Q: A phenylalanine on one of the target's helices stands out at this site, with the starting binder's second helix lying against it. The target is a flavoprotein domain-containing protein, or possibly one domain of it.

Target: MTEPTAPDKKPFLYVVVCAAGVARDVGKLITAAQEANWDVGVIATPQGLGFIDATAIEAQTGYPIRSAWRSPGDPRPLPPADAIAVAPATFNTINKWAAGISDTLALGILCEAYGMGIPTVALPYLNSAQAAHPAYHQSLDRLRGMGVRFGSCEPHRPRAGGAAERFRWEEALDLLEPLVSTAR

Starting minibinder: SAEARARLRDLIRRLQETIARFRELLRRYRAGEPGEAPPDEQLGAIRFQLELIAKGYRALVEAVRRAQ

The two are predicted to dock like this:
């Protein structure tokens, strides 16, 4: 039994970035989270790393981006997560996560988060052809049953450049608030 | 200057990484192997990285001009 004796440190948010075109704008979520008094660390899926401005993101968060397990000589591992936002969450990541596949750093963190009781939300970004696959909705149902909350961005038409302007980065924090408020 | 050379080395490293991603995309496409993202999005990501590198280069050139 542990009693708090001092103000808690800033809560730490993991932002898991997947390979989608809107990922270039992940700085919007980072800014919103920092304004809401979160420290932020970014984890990129292997292909998601190529979708972001890694130098700008590391400067913004003050932490190195993590995308792989091997970090020999890494001077600064990320602090433990108090919450996780997967943004954008792709068809590939959602399905693998729901299936318990943990063969990347990002998927390993997501799969363990359930057992560790870490509040997790996801902002889906995928096209309508992908969303039509029945495995996708089964995956959403599975992850919802695990306590994951999902953003409201509708699937976009394939090859139409997506619906980046309808993608609301701040929704991740709105979804997290009730989860972290009740998790004492 | 040492700072300018370090920034240039970083730009070269990022360019090499981008070229490697493009080569891997082409290899998968020729082999009929799907990637994690659709090919048009992967090409868009490569273009994005090239734009960032070009922007970084222009900023470096401007910084060198101001130091003279």
């Amino acid at each position: 039994m542990t009693e708090p004796t001092a103000p808690d440190k800033k809560p730490f948010l993991y932002v898991v970035v997947c390979a989608a075109g809107v990922a270039r704008d992940v700085g919007k979520l980072i800014t919103a989270a920092q304004e809401a008094n979160w420290d932020v660390g970014v984890i990129a899926t292997p292909q998601g790393l190529g979708f972001i401005d890694a130098t700008a993101i590391e400067a913004q968060t003050g932490y190195p981006i993590r995308s792989a397990w091997r970090s020999p000589g890494d001077p600064r591992p990320l602090p433990p997560a108090d919450a996780i936002a997967v943004a954008p969450a792709t068809f590939n990541t959602i399905n693998k996560w729901a299936a318990g596949i943990s063969d990347t750093l990002a998927l390993g963190i997501l799969c363990e988060a359930y057992g560790m009781g870490i509040p997790t939300v996801a902002l889906p970004y995928l096209n309508s052809a992908q969303a039509a696959h029945p495995a996708y909705h089964q995956s959403l149902d599975r992850l919802r049953g695990m306590g994951v909350r999902f953003g409201s961005c509708e699937p976009h038409r394939p090859r139409a450049g997506g619906a980046a302007e309808r993608f609301r980065w701040e929704e991740a924090l709105d979804l997290l608030e009730p989860l972290v408020s009740t998790a004492r | 200057s040492a700072e300018a050379r370090a920034r240039l080395r970083d730009l070269i490293r990022r360019l090499q990484e981008t070229i490697a991603r493009f080569r891997e995309l082409l290899r998968r496409y020729r082999a009929g192997e799907p990637g994690e993202a659709p090919p048009d999005e992967q090409l868009g990501a490569i273009r994005f990285q090239l734009e960032l590198i070009a922007k970084g280069y222009r900023a470096l050139v401007e910084a060198v001009r101001r130091a003279q």

What do the comparisons rest on?

A: Every structure and every effect on binding is computed, not measured. Each step is compared with the parent, the best design up to that point.

Q: The binder's Ala45, in its second helix, rests on that phenylalanine, the target's Phe51. Which way does alanine 45 to tyrosine shift predicted affinity?

A: Sharply downward. No reliable pose emerges. The helix probably sits too close to Phe51 to admit another ring.

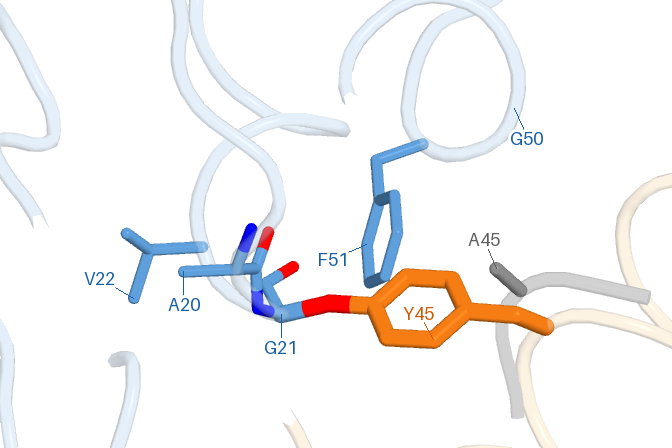
Alanine 45 to tyrosine by the target's Gly50 and Phe51, with the old side chain gray, the new one orange and target residues blue. Dashes in these pictures mark polar contacts in a single prediction; the text counts only contacts that most of the models share.

Q: A turn earlier, the binder's Glu41 also touches Phe51. Is predicted binding up, down or flat after glutamate 41 to glutamine?

A: Flat, so the parent stays. Gln41 hydrogen bonds to the backbone of the target's Gly21. Glutamine keeps glutamate's length and polarity, which suggests the charge is dispensable here.

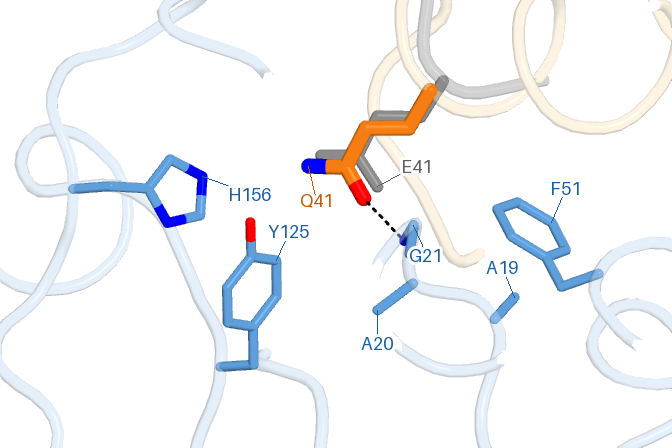
Glutamate 41 to glutamine near the target's Gly21 and Phe51.

Q: Farther along that helix, Leu52 lies against the target's Asp53. Does leucine 52 to tyrosine outperform the parent?

A: No, it is predicted to do far worse, with no dependable placement on the target. The ring may be too bulky for this spot.

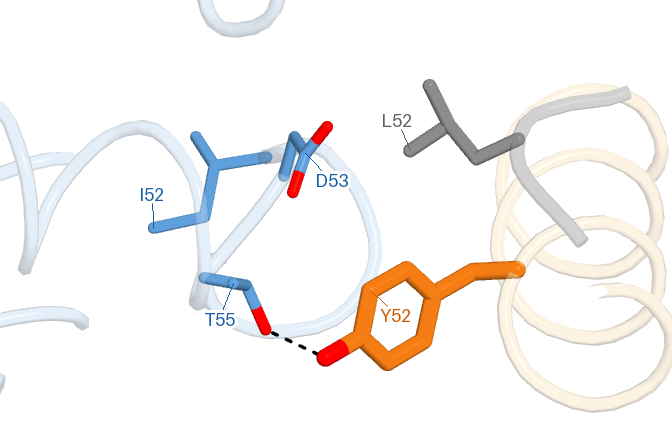
Leucine 52 to tyrosine beside the target's Ile52, Asp53 and Thr55.

Q: Where does leucine 52 to alanine, at that same contact, send affinity?

A: Downward, in the prediction. Ala52 only grazes Asp53, and new bonds from the binder's Arg14 to the target's Asp53 and Thr55 do not compensate. A methyl group seems too short to fill the space.

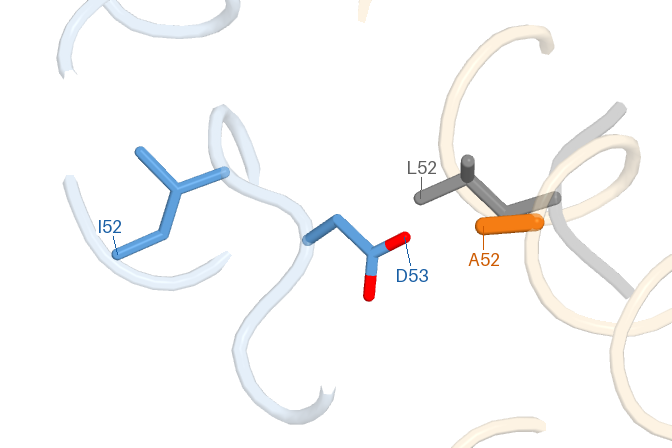
Leucine 52 to alanine beside the target's Ile52 and Asp53.

Q: In the binder's loop, Glu36 touches the target's Gln47 and makes a backbone hydrogen bond with it. Up, down or flat for glutamate 36 to isoleucine?

A: Predicted binding is down. Ile36 has no lasting contact with the target. A branched, nonpolar side chain may suit neither the loop's shape nor its polar surroundings.

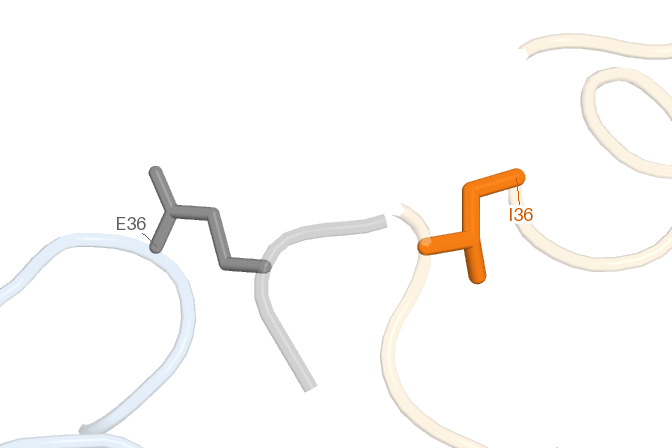
Glutamate 36 to isoleucine, with the old binder overlaid on the new pose and no target residue near enough to draw.

Q: One step combines arginine 14 to proline, arginine 21 to glutamine, glutamate 36 to valine and phenylalanine 48 to leucine. In the first helix, Arg14 brushes the target's Asp53 and Thr55, and Arg21 meets its Gly50. Glu36 holds Gln47, while Phe48, in the second helix, spans the target's Arg24, Phe51, Ile52 and Asp53. Does this beat the parent?

A: No, it is predicted to fall far behind, and no trustworthy pose appears. Proline can disrupt a helix and leucine covers less than phenylalanine, but the blame cannot be assigned to any one substitution.

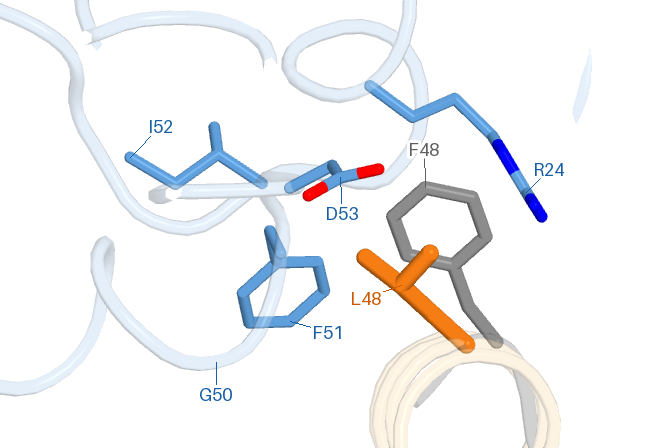
Phenylalanine 48 to leucine among the target's Arg24, Phe51, Ile52 and Asp53.

Q: The binder's Pro38, in the loop, has no consistent target contact. In which direction does proline 38 to glutamate move affinity?

A: Upward, by the prediction, and this becomes the parent. Glu38 hydrogen bonds to the target's Asn127 and the backbone of its Arg159, and leans on its Pro158. Some binder contacts with Gln47 fade, but reaching these target loops probably outweighs that.

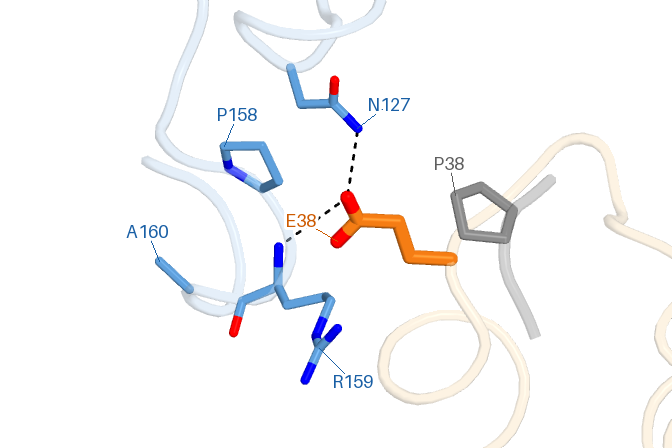
Proline 38 to glutamate near the target's Asn127, Pro158 and Arg159.

Q: In this parent, Glu41 hydrogen bonds to the target's Gly21 backbone. Is binding up, down or flat with glutamate 41 to asparagine?

A: It is expected to go down. Asn41 settles against Phe51 instead, and the loop loses hydrogen bonds to the target's Thr90 and Arg159. Since glutamine was tolerated earlier, shorter reach is a likelier cause than lost charge.

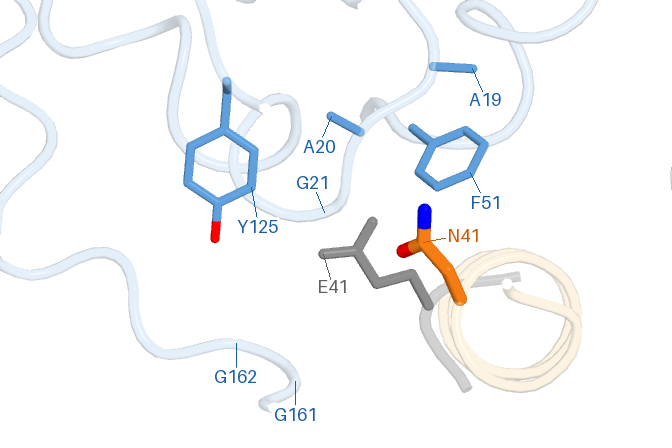
Glutamate 41 to asparagine near the target's Gly21, Phe51 and Tyr125.

Q: Val61, late in the binder's second helix, stays clear of the target. Does valine 61 to alanine improve on the parent?

A: No, they are predicted to perform alike, and the parent stays. Ala61 is also off the interface, which probably explains it.

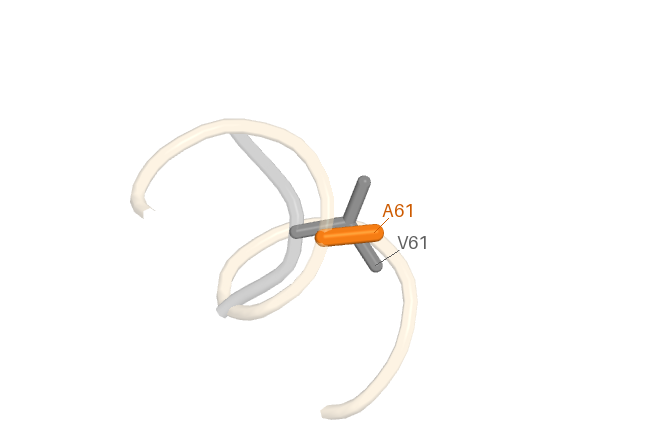
Valine 61 to alanine, with no target residue close enough to show.

Q: The binder's Arg14 just skims the target's Thr55. How does arginine 14 to glutamate shift affinity?

A: In neither direction, as modelled, so arginine remains. Glu14 skims Thr55 too. So glancing a contact apparently tolerates a charge reversal.

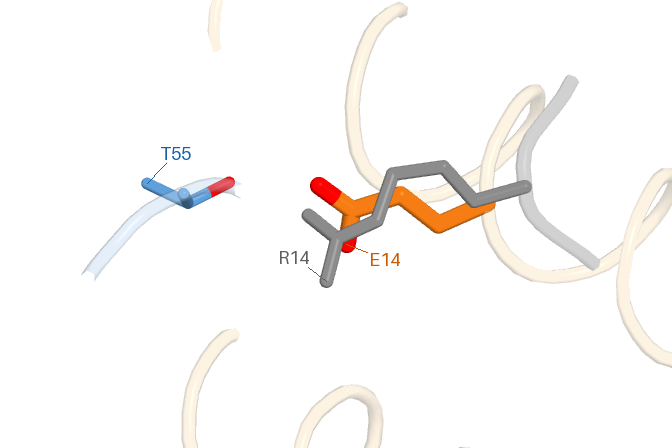
Arginine 14 to glutamate beside the target's Thr55.

Q: Glu38 links the binder's loop to the target's Asn127, Pro158 and Arg159. Up, down or flat after glutamate 38 to histidine?

A: Down, computationally. His38 makes only faint contact with Arg159, and the binder's Glu41 lets go of Gly21. The ring seems unable to reproduce the hydrogen bonds of a flexible carboxylate.

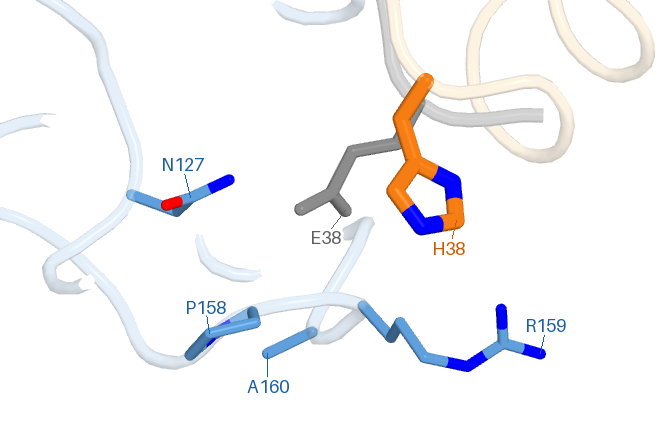
Glutamate 38 to histidine near the target's Asn127, Pro158 and Arg159.

Q: Its loop neighbor Ala37 sits on the target's Phe51. Does alanine 37 to tyrosine outperform the parent?

A: No, it is predicted to underperform. Tyr37 leaves Phe51 and merely brushes the target's Asn127, Gln130 and Arg159, while the binder's Glu36 loses the target's Ala19 and Thr90. The larger residue likely displaces the loop.

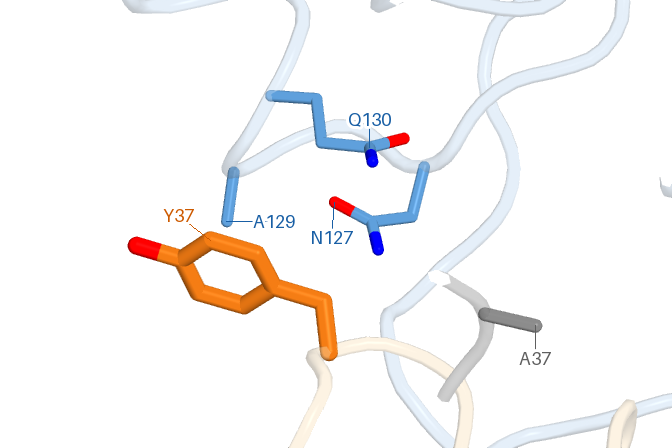
Alanine 37 to tyrosine near the target's Asn127 and Gln130, with the old binder overlaid on the new pose.

Q: Returning to Glu41 and its bond to the target's Gly21, which way does glutamate 41 to tyrosine take affinity?

A: The prediction points downward. Tyr41 lies on Phe51 and hydrogen bonds to the target's His156, but the Gly21 bond goes, as does the binder's Ala37 contact with Phe51. Like asparagine, it suggests that touching Phe51 is a poor trade for reaching that backbone.

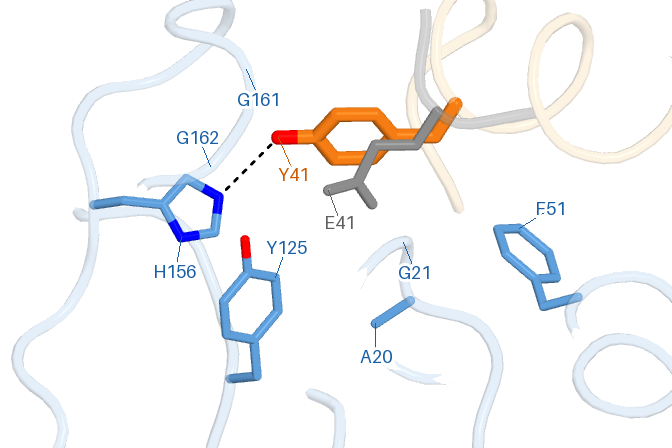
Glutamate 41 to tyrosine among the target's Gly21, Phe51 and His156.

Q: Ala45 still rests on the target's Phe51. Up, down or flat for alanine 45 to leucine?

A: Modelled binding is down. Leu45 touches the target's Gly50 as well as Phe51, but despite gains elsewhere, the binder's Phe48 loses Asp53, and its Gln49 and Glu38 give up hydrogen bonds to the target backbone. As with tyrosine, extra bulk probably props the helix away.

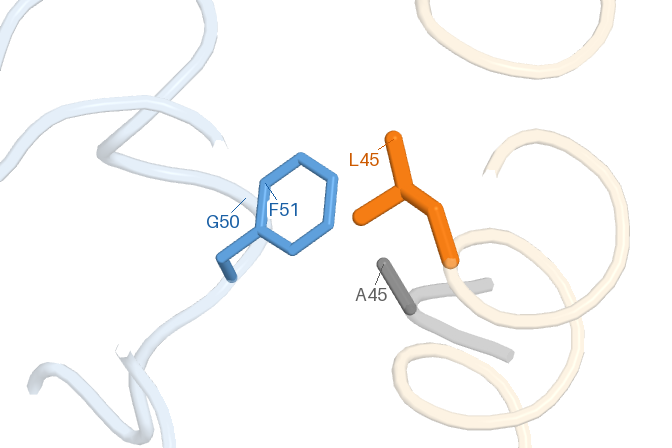
Alanine 45 to leucine against the target's Gly50 and Phe51.

Q: Next to it, the binder's Gly44 makes no regular contact. Does glycine 44 to aspartate do better than the parent?

A: No, the predictions are about level, and glycine stays. Asp44 forms a salt bridge with the target's Arg24, but water competes for such pairs, which may be why it adds so little.

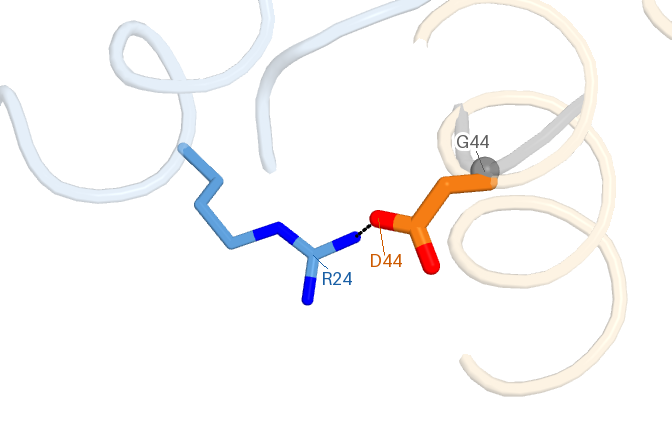
Glycine 44 to aspartate beside the target's Arg24.

Q: In the second helix, Gln49 touches the target's Gly50 and hydrogen bonds to the backbone of Gly50 and Ile52 there. What does glutamine 49 to leucine do to affinity?

A: Predicted affinity rises, making this the parent. Leu49 keeps the Gly50 contact without the hydrogen bonds. Meanwhile the binder's Arg14 gains packing on the target's Thr55 and a salt bridge with its Glu58, and the binder's Arg21 meets the target's own Leu49. The benefit may come from the first helix settling closer.

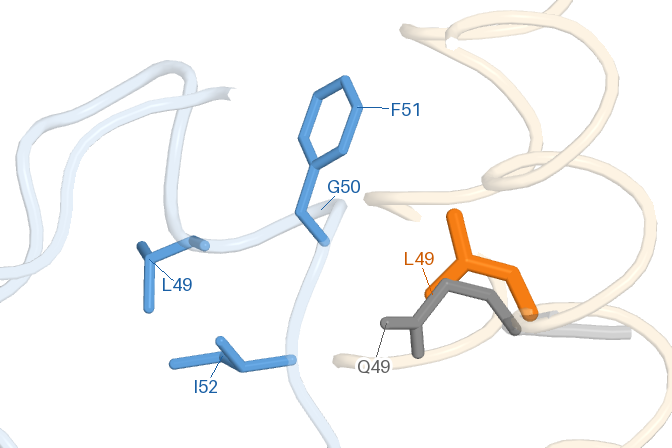
Glutamine 49 to leucine near the target's Leu49, Gly50 and Ile52.

Q: The binder's Leu52 still lies against the target's Asp53. On this parent, is binding up, down or flat after leucine 52 to tyrosine?

A: Far down, in the prediction. Tyr52 both touches and hydrogen bonds to Asp53, yet the binder's distant Glu36 loses its bonds to the target's Gln47 and Thr93. Accommodating the ring may tilt the whole binder.

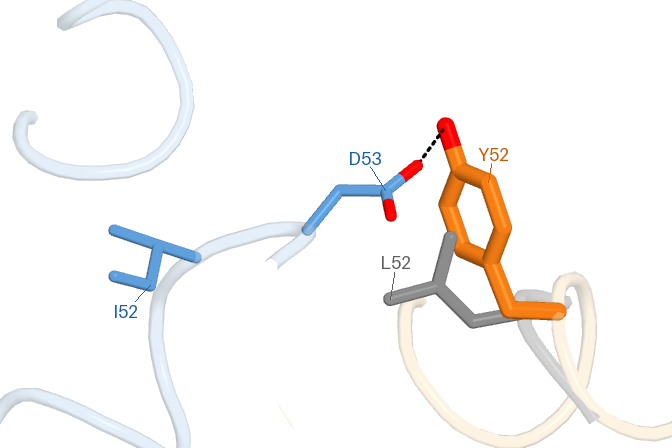
Leucine 52 to tyrosine beside the target's Ile52 and Asp53.

Q: Another step joins leucine 8 to isoleucine, leucine 49 to glutamine, leucine 52 to isoleucine and glycine 56 to leucine. Leu8, in the first helix, and Gly56, in the second, have no steady contact, while Leu49 touches the target's Gly50 and Leu52 its Asp53. Does this outperform the parent?

A: Yes, it is predicted to, and all four are kept. Gln49 regains its bonds to the target backbone, Ile52 rests on Asp53, Leu56 grazes the target's Thr55, and Ile8 stays off the interface. The binder's Leu25 also reaches Gly50. Firmer helix packing is plausible, since leucine favors helices more than glycine does, but no single substitution can claim the gain.

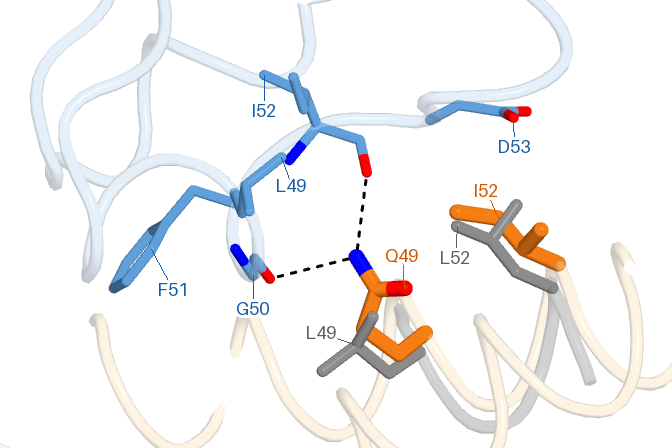
Leucine 49 to glutamine and leucine 52 to isoleucine along the target's Gly50, Phe51, Ile52 and Asp53.

Q: Which design is best overall?

A: That one. It differs from the start by Ile8, Glu38, Ile52 and Leu56, with a confidently modelled interface and far better predicted binding.

Final design: SAEARARIRDLIRRLQETIARFRELLRRYRAGEPGEAEPDEQLGAIRFQLEIIAKLYRALVEAVRRAQ

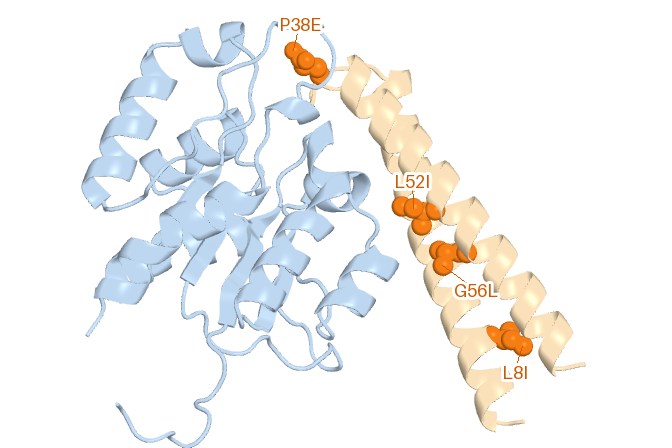
The final complex, target pale blue and binder pale orange, with side chains that differ from the start as orange spheres.

Q: What does this target want from a binder?

A: The predictions favor small binder residues, Ala37 and Ala45, against the target's Phe51. Beside them, the binder's Phe48 spreads from the target's Arg24 to its Asp53, though it was never changed alone. Binder position 52 suits a medium aliphatic residue, leucine or isoleucine, and position 49 can take glutamine or leucine, depending on context.

Around the binder's loop, they favor long polar side chains: Glu36 toward the target's Ala19, Gln47, Thr90 and Asn92, Glu38 toward its Asn127 and Arg159, and glutamate or glutamine at 41 toward its Gly21 backbone. The binder's Arg14, Glu51 and Lys55 pair with the target's Glu58, Arg24 and Asp53, although adding a salt bridge does not guarantee a predicted gain.

They disfavor bulk at binder positions 37 and 45, tyrosine or alanine at 52, isoleucine at 36, histidine at 38, and asparagine or tyrosine at 41. A new contact appears worthwhile only when the rest of the binder stays well seated.